Editing an antibody Fv against a sigma-70 region 2 protein

The target is an RNA polymerase sigma-70 region 2 domain-containing protein from bacterium HR14, possibly just one domain of it.

Target sequence: MDIGVELLETLERLFERAKRICLKKGLNEQDAEDCAAEVRLHLLLHLQRGGLISYAYFLHVLRGCLADFWNSQLPTVPLEVADLCGGGSHSPSWN

Starting Fv, numbered sequentially along each chain: VH: QVQLQESGPGLVKPSQTLSLTCTVSAYSSSSGVFWNWIRQHPGKGLEWIGYINNNGNTIYNPSLKSRVTISRDTSKNQFSLKLSSVTAADTAVYYCAREDVLTDIDSWGQGTTLTVSS VL: DIQMTQSPSSLSASVGDRVTITCRASQNIYSRLAWYQQKPGKVPKPLIYSASYLQSGVPSRFSGSGSGTDFTLTISSLQPEDVATYFCHQFNPYSSTFGAGTKLELK

Predicted starting complex, target first:
């Protein structure tokens, strides 16, 4: 798929916007850049499938990438510590 | 767009377990959604109770965690709150709310009043 | 735990006044702050997300600013329908905290 110069420039502007939003949400520089790069990749693939990019669609993609980051930040408790941390900030209630 | 509606008993006796359900119309969650329970005591501010996310993980307010269980039934587009051993201090309006990682809480239920009285 | 200190607890202002309400976080929350409006007898309504972005349908006289620990909600020209209690709200994956609220009344 061939992407025009104007669309590539749009992807770079949206990368910078995504990075700024991630930084405002508290991601460090590297994580913000990684999240923004993931957004750019999703948008590029969408364009290659003939899709259109609206600001609403950009936010939809950014929401997903940022959510993946936050879900990866939830506590992981080593097995040898699990009993010590039971009843802490995470409840294993599933139903 | 997304609408939430709480349902529950209205009146509960001390020491009983409160059970509330939130029904979410047009369940169209994307990743990064957090389903919250929040309460407001008479004439006071808002107190966060806890959430359940789209992965089923729960996090609770530390001051309430020993008495709180939040669960979901994705087949019915519902999530529920159980609060055990209630006292008069648990009298409040209870809200369910949808929170999105980008737009924060963007939808509130209508609220349901729970009164704890002997 | 993140404590949110909201001030003032109440204030009175006249129609047309510029109103400023502040919220201070006990630690850096970056821009993870929202503002909500609750009119008497009504449910809270979203106003501002991510410290400074207007929620859909919110009048442009409302604005939010700040980052880190100090945040401000501003009403540029108070209208009668803006009589309400205003709450700030902080969220992260581990906790959520509301300010105690600011009750805004007309003089």
């Amino acid at each position: 798929m061939d992407i025009g110069v104007e669309l590539l420039e749009t992807l770079e502007r949206l990368f910078e916007r995504a990075k700024r939003i991630c930084l405002k949400k508290g991601l460090n520089e590297q994580d913000a850049e990684d999240c923004a790069a993931e957004v750019r990749l999703h948008l590029l693939l969408h364009l290659q499938r003939g899709g259109l990019i609206s600001y609403a669609y950009f936010l939809h993609v950014l929401r997903g990438c940022l959510a993946d980051f936050w879900n990866s930040q939830l506590p992981t408790v080593p097995l040898e510590v699990a009993d010590l941390c039971g009843g802490g900030s995470h409840s294993p209630s599933w139903n | 767009q997304v609408q939430l509606q709480e349902s529950g008993p209205g009146l509960v006796k001390p020491s009983q377990t409160l059970s509330l359900t939130c029904t979410v119309s047009a369940y169209s969650s994307s990743s990064g959604v957090f389903w919250n329970w929040i309460r407001q005591h008479p004439g006071k501010g808002l107190e966060w109770i806890g959430y359940i996310n789209n992965n089923g993980n729960t996090i609770y307010n530390p001051s309430l965690k020993s008495r709180v269980t939040i669960s979901r039934d994705t087949s019915k587009n519902q999530f529920s709150l159980k609060l055990s051993s209630v006292t008069a201090a648990d009298t409040a309006v209870y809200y369910c709310a949808r929170e999105d990682v980008l737009t924060d809480i963007d939808s509130w239920g209508q609220g349901t009043t729970l009164t704890v009285s002997s | 735990d993140i404590q949110m200190t909201q001030s003032p607890s109440s204030l009175s202002a006249s129609v047309g006044d510029r109103v400023t309400i502040t919220c201070r976080a006990s630690q850096n929350i970056y821009s993870r702050l929202a503002w909500y409006q609750q009119k008497p007898g009504k449910v809270p309504k979203p106003l501002i997300y991510s410290a400074s972005y207007l929620q859909s349908g919110v009048p442009s006289r409302f604005s939010g600013s700040g980052s880190g620990t100090d945040f401000t909600l501003t009403i540029s020209s108070l209208q009668p329908e803006d009589v309400a209690t205003y709450f700030c709200h902080q969220f992260n994956p581990y906790s959520s905290t509301f300010g105690a609220g600011t009750k805004l009344e007309l003089k």

Every structure and binding outcome here is a computed prediction, and nothing has been measured.

1. The first round changes heavy-chain Asp100 to Asn and light-chain Ser31 to Asn. Asp100 forms a salt bridge with target Arg63, while Ser31 rests against target Lys24 and shares a backbone hydrogen bond with it. With both edits in place, the binder is predicted to fall far short of the parent, the best design so far. No reliable pose emerges. Neutral Asn cannot keep the salt bridge, a plausible cause, but the two edits cannot be separated.

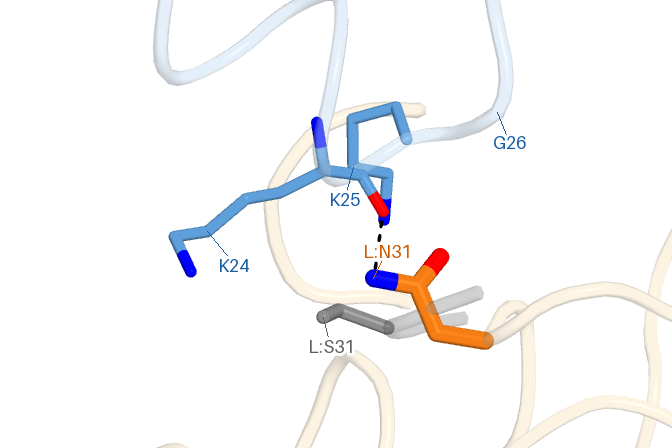
Light-chain Ser31 to Asn near target Lys24, Lys25 and Gly26, with the old side chain gray, the new one orange and the target blue. Only one of the repeated predictions is pictured each time, with dashes for its possible hydrogen bonds; only those that persist from model to model count as bonds in the text.

2. Heavy-chain Gly32 goes to Ile and heavy-chain Leu102 to Ala. Gly32 only grazes target Ala67, whereas Leu102 lies against target Leu59, Leu62 and Arg63. The pair seems to cut predicted affinity sharply. The model finds no convincing placement. Ala would give up much of Leu's hydrophobic contact, and branched Ile could strain a loop built around Gly, so either may be responsible.

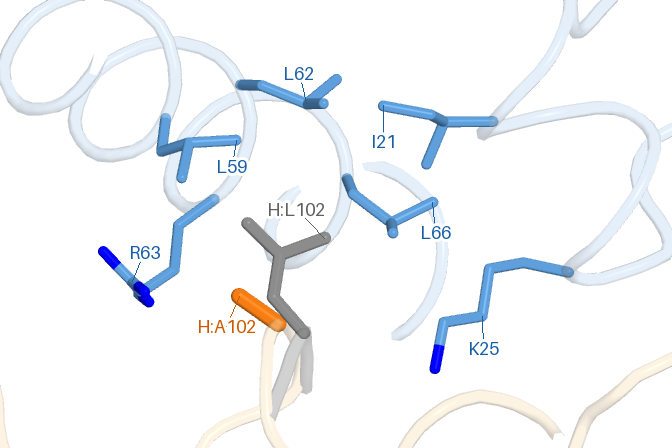
Heavy-chain Leu102 to Ala, laid onto the parent's pose near target Leu59, Leu62 and Arg63.

3. Heavy-chain Gly32, with its faint contact to target Ala67, now changes to Tyr. In simulations of the complex, this variant is predicted to bind more favorably than the parent, and it takes the parent's place. The pose shifts, Tyr32 settles against target Arg63, and light-chain Tyr94 picks up target Pro92. An aromatic ring is a good partner for arginine's flat, charged end, which may explain the gain, though the shift could also contribute.

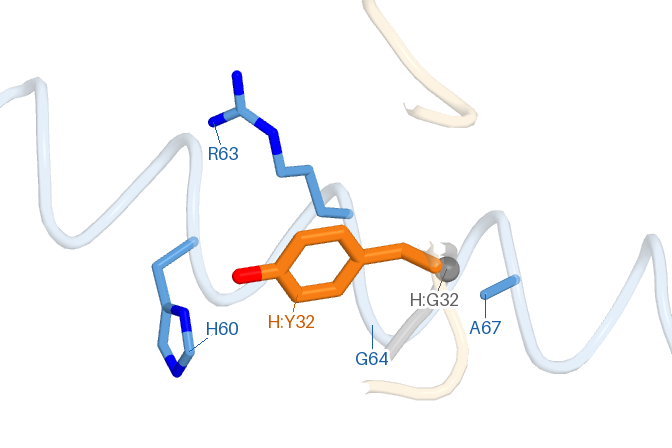
Heavy-chain Gly32 to Tyr beside target His60, Arg63, Gly64 and Ala67.

4. Next is heavy-chain Phe34 to Tyr, in CDR-H1, where the Phe ring leans on target Trp70. Predicted binding worsens greatly, and the parent stays. There is no trustworthy pose to inspect, so the contacts cannot tell us why one added hydroxyl costs so much in this background.

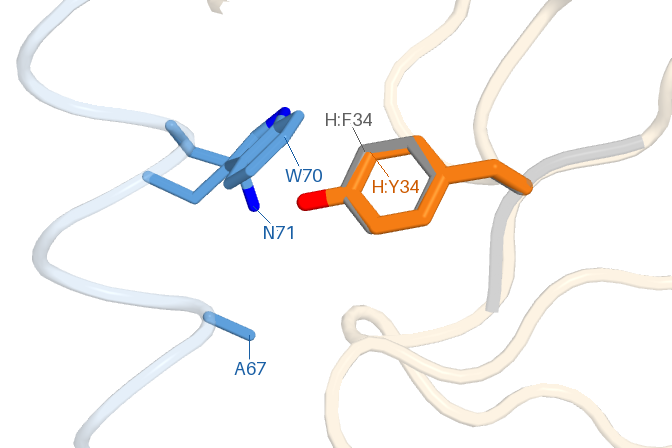
Heavy-chain Phe34 to Tyr, laid onto the parent's pose near target Ala67, Trp70 and Asn71.

5. This round takes heavy-chain Val101 to Tyr. This CDR-H3 residue sits against target Arg63, Leu66 and Trp70, and its backbone hydrogen-bonds to target Lys25. The computed call is that binding is far down. The variant has no dependable pose. Val fits among several helical side chains, and a large ring probably needs more room than they leave.

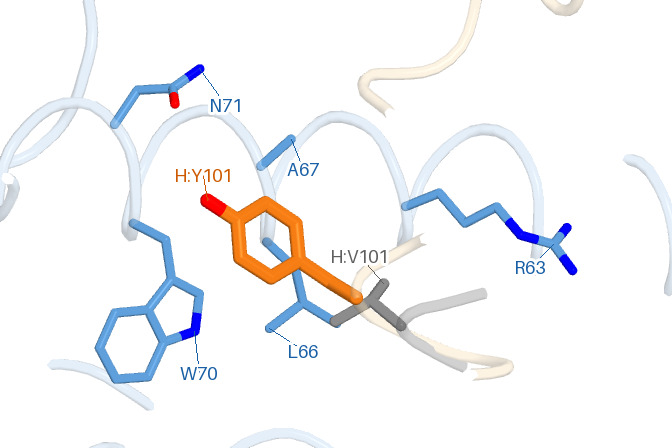
Heavy-chain Val101 to Tyr among target Arg63, Leu66, Ala67 and Trp70.

6. Heavy-chain Tyr32, which lies on target Arg63, changes to Leu. With Leu in place, the binder is predicted to underperform the parent by a wide margin, and no clear pose is found. Lost contact alone is an incomplete explanation, since Gly was workable here. Leu may add awkwardly shaped bulk without the ring and hydroxyl that suit an arginine neighbor.

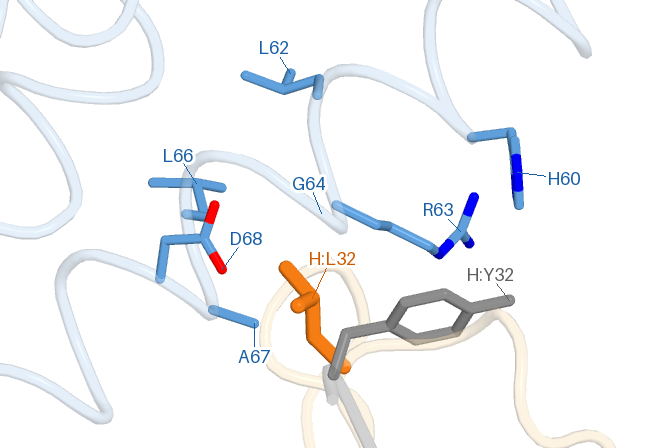
Heavy-chain Tyr32 to Leu, laid onto the parent's pose near target His60, Arg63 and Ala67.

7. In CDR-L3, light-chain Phe91 goes to Ser. The Phe ring presses on target Trp70. The edit seems to enhance predicted affinity, and this variant becomes the parent. Ser91 hardly reaches Trp70, so the gain is not explained by a new contact. Removing the ring may let neighboring residues fit around the tryptophan more comfortably.

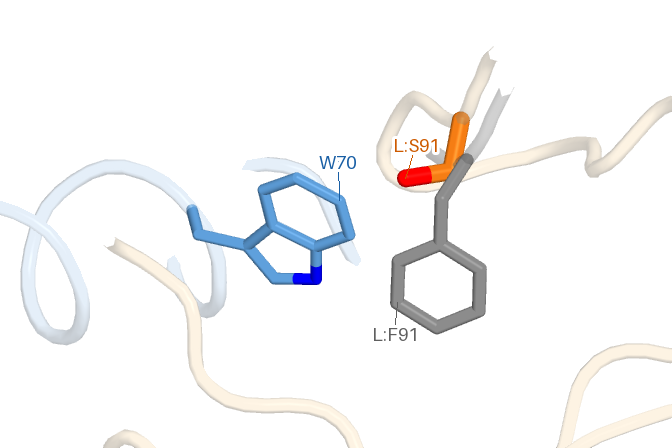
Light-chain Phe91 to Ser beside target Trp70.

8. Heavy-chain Tyr60 to Glu alters a CDR-H2 residue with no consistent target contact. In simulations, the variant is expected to bind about as favorably as the parent, which is kept. Glu makes no lasting contact either, so the position is probably too peripheral for the new charge to matter.

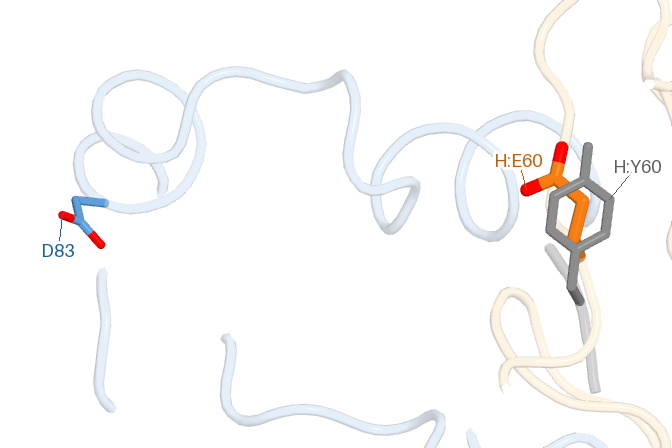
Heavy-chain Tyr60 to Glu, shown with target Asp83.

9. Two neighbors change together, light-chain Asn92 to Leu and Pro93 to Lys. Asn92 just brushes target Trp70, while Pro93 nestles against target Trp70, Gln73 and Trp94. Modelled binding worsens severely. The complex has no credible pose. Trading a rigid proline for a long, charged side chain could disturb both loop shape and packing, although Leu92 may share the blame.

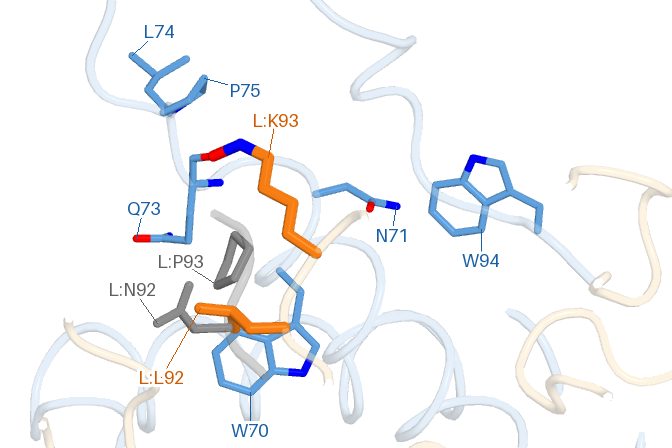
Light-chain Pro93 to Lys and Asn92 to Leu near target Trp70, Gln73 and Trp94.

10. Heavy-chain Thr58, in CDR-H2 and without a stable target contact, changes to Lys. The prediction here is that binding is about flat, and the parent stays. Lys58 only skims target Leu79, apparently too little to make a difference.

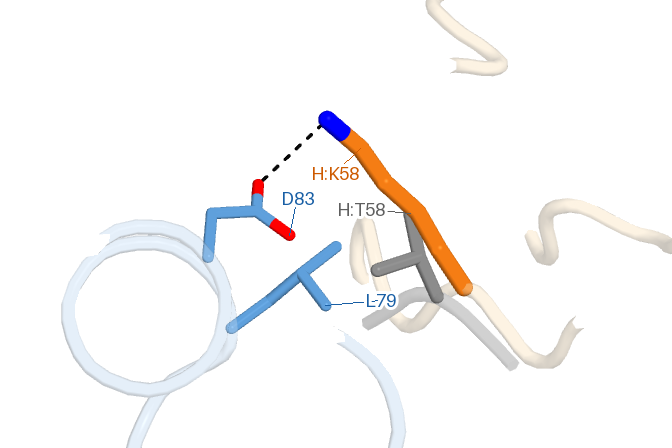
Heavy-chain Thr58 to Lys near target Leu79 and Asp83.

11. This round combines heavy-chain Phe34 to Tyr with light-chain Tyr94 to Asn. Phe34 rests on target Trp70, and Tyr94 lies against target Gln73 and hydrogen-bonds to its backbone. With these edits, the binder is predicted to outperform the parent, and both are carried forward. Tyr34 keeps the Trp70 contact and adds a hydrogen bond to target Asn71. Asn94 keeps the bond to Gln73 but drops the packing. Remember that Tyr34 alone fared very poorly in round 4, before light-chain Ser91 arrived. Its value seems to depend on context, perhaps on a less bulky CDR-L3, and neither edit can take sole credit.

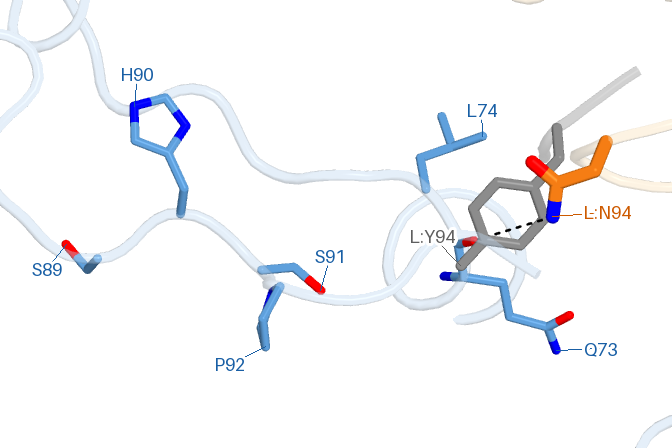
Light-chain Tyr94 to Asn near target Gln73 and Leu74.

12. Light-chain Pro93, seated against target Trp70 and Gln73, goes to Ile. This seems to diminish predicted affinity greatly. The pose moves, and Ile93 meets target Ala67 and Asn71 instead. Heavy-chain Tyr51 loses its hydrogen bond and packing with target Trp70, and heavy-chain Ile59 leaves target Leu74. Together with round 9, this suggests that proline's shape holds the loop in a way a hydrophobic substitute does not.

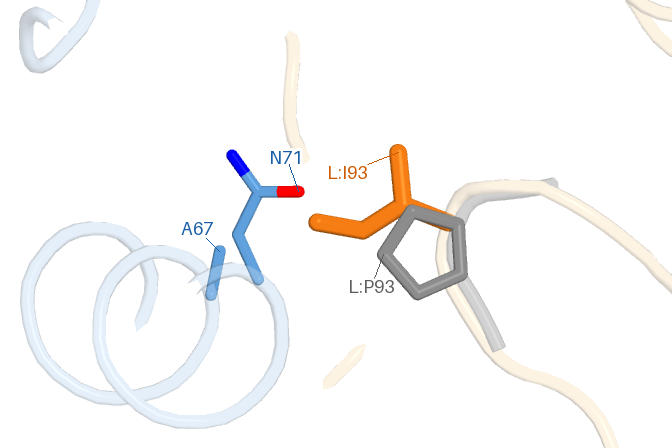
Light-chain Pro93 to Ile near target Ala67 and Asn71, with the old binder laid onto the new pose.

13. The edits are heavy-chain Tyr32 to Phe and light-chain Ser31 to Pro. Tyr32 contacts target Arg63, and Ser31 touches target Lys24 and pairs with its backbone. In simulations, the variant is predicted to bind far less favorably than the parent, with no well-defined pose. Proline has no backbone NH to donate and restricts the loop, so it could break the pairing. The missing Tyr hydroxyl may also matter, but this round cannot isolate it.

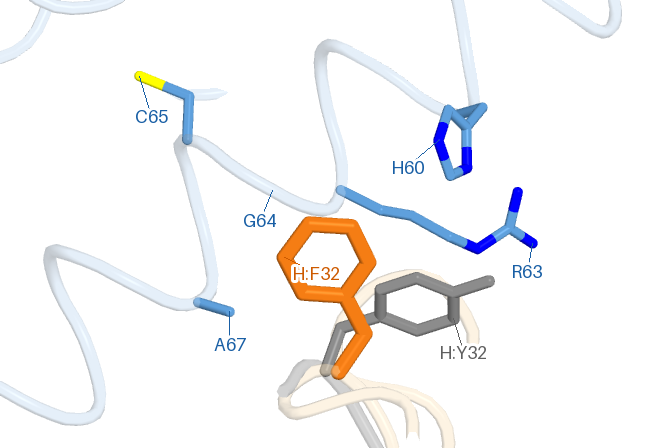
Heavy-chain Tyr32 to Phe, laid onto the parent's pose near target His60, Arg63 and Ala67.

14. Heavy-chain Val101 changes to Met. Val contacts target Arg63, Leu66 and Trp70, with a backbone hydrogen bond to target Lys25. Computed binding worsens a great deal. Met keeps that bond and touches target Leu66, Ala67 and Trp70, but no longer Arg63. Heavy-chain Tyr51 and Ile59 again lose their hold on target Trp70 and Leu74. As with Tyr in round 5, the likely problem is too much side chain for a snug site.

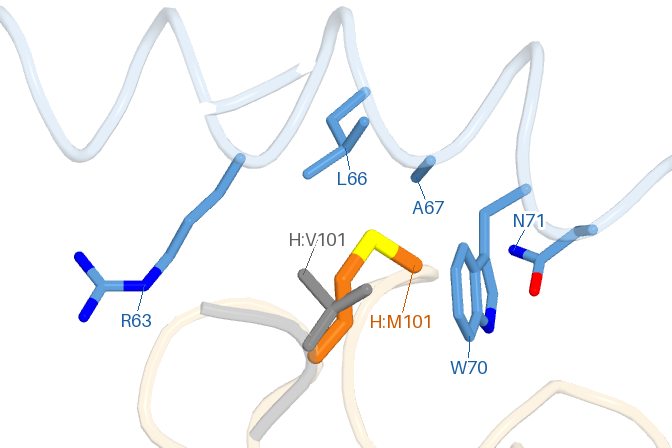
Heavy-chain Val101 to Met among target Arg63, Leu66, Ala67 and Trp70.

15. Light-chain Tyr30 goes to Asn and light-chain Ser91 to Leu. Tyr30 lies over target Gly26, and Ser91 scarcely meets target Trp70. The modelled call is that binding is roughly flat, so neither edit is kept. Both new residues make much the same contacts as the old ones. Heavy-chain Leu102 gains target Leu66, while heavy-chain Tyr51 stops packing against target Trp70. Both edited positions look fairly tolerant, though opposing effects could be cancelling.

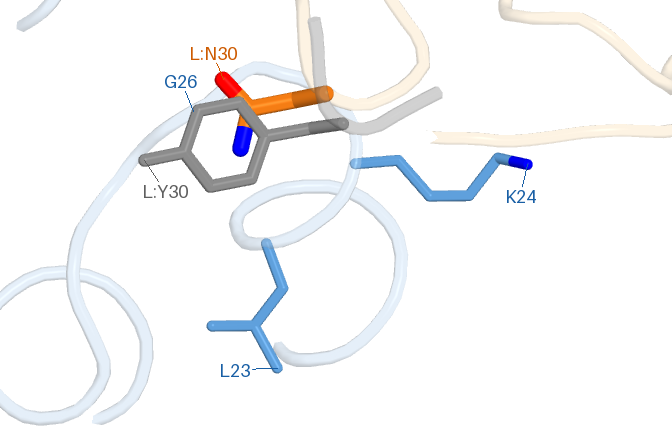
Light-chain Tyr30 to Asn near target Leu23, Lys24 and Gly26.

16. Heavy-chain Thr103, a CDR-H3 residue in slight contact with target Arg63, changes to Trp. With Trp in place, the binder is predicted to trail the parent badly. Trp103 reaches target Leu59 and the pose shifts, bringing heavy-chain Tyr32 onto target Gly64 and Ala67. However, heavy-chain Arg98 ends up near the like-charged target Arg63. Heavy-chain Tyr34 loses target Trp70 and Asn71, and heavy-chain Tyr51 loses its hydrogen bond to Trp70. The large ring appears to gain local contact by displacing more valuable ones.

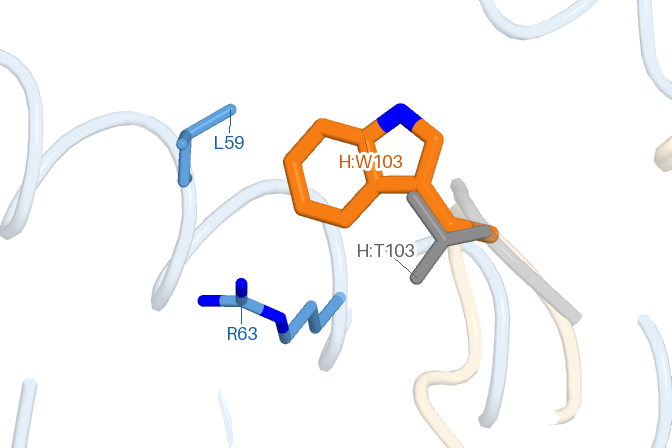
Heavy-chain Thr103 to Trp near target Leu59 and Arg63.

17. Heavy-chain Tyr51 goes to Phe. This CDR-H2 tyrosine both packs against target Trp70 and hydrogen-bonds to it. The edit seems to reduce predicted affinity steeply. Phe51 lies on target Leu74 instead, and light-chain Asn94 loses its bond to the backbone of target Gln73. Only a hydroxyl has been removed, so its hydrogen bond probably helps position this side of the interface.

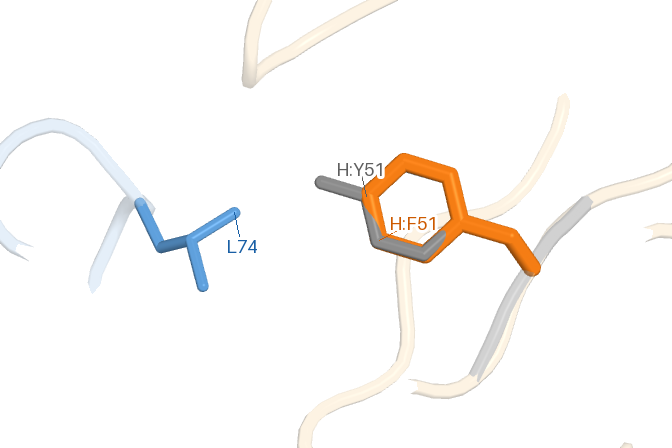
Heavy-chain Tyr51 to Phe near target Leu74, with the old binder laid onto the new pose.

The best design overall comes from round 11. It carries heavy-chain Gly32 to Tyr and Phe34 to Tyr, plus light-chain Phe91 to Ser and Tyr94 to Asn. It is predicted to bind far better than the starting Fv, with a confidently modelled interface.

Final Fv: VH: QVQLQESGPGLVKPSQTLSLTCTVSAYSSSSYVYWNWIRQHPGKGLEWIGYINNNGNTIYNPSLKSRVTISRDTSKNQFSLKLSSVTAADTAVYYCAREDVLTDIDSWGQGTTLTVSS VL: DIQMTQSPSSLSASVGDRVTITCRASQNIYSRLAWYQQKPGKVPKPLIYSASYLQSGVPSRFSGSGSGTDFTLTISSLQPEDVATYFCHQSNPNSSTFGAGTKLELK

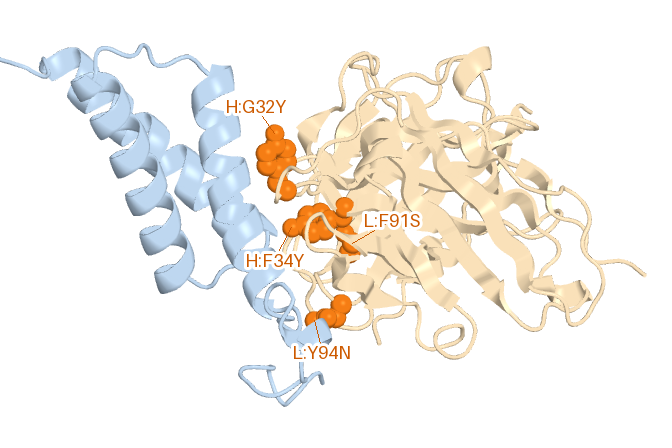
The whole final complex, with the target pale blue, the binder pale orange and side chains that differ from the start as orange spheres.

So what does this target want? Around target Trp70, the predictions favor tyrosine at heavy-chain 51 for packing and a hydrogen bond, proline at light-chain 93, and something smaller than Phe at light-chain 91. Heavy-chain Tyr34, which bonds to target Asn71, is favored only in the company of light-chain Ser91 and Asn94, the latter bonding to the backbone of target Gln73.

Around target Arg63, the favored arrangement is heavy-chain Tyr32, an acidic Asp100, a compact hydrophobic Val101 and Leu102 reaching toward target Leu59. Target Lys25 is held by a salt bridge from heavy-chain Asp104 and by hydrogen bonds from CDR-H3 and the light chain, while light-chain Ser31 pairs with the backbone of target Lys24. The evidence is less direct for Asp100, Leu102 and Ser31, which changed only in paired edits, and Asp104 was never varied.

The predictions argue against extra bulk at heavy-chain 101 or 103, Leu at heavy-chain 32, removing the heavy-chain Tyr51 hydroxyl and replacing light-chain Pro93. The edits tried at heavy-chain 58 and 60 make little difference. Above all, the models favor designs that keep the contacts around target Trp70 intact over those that trade them for new packing elsewhere.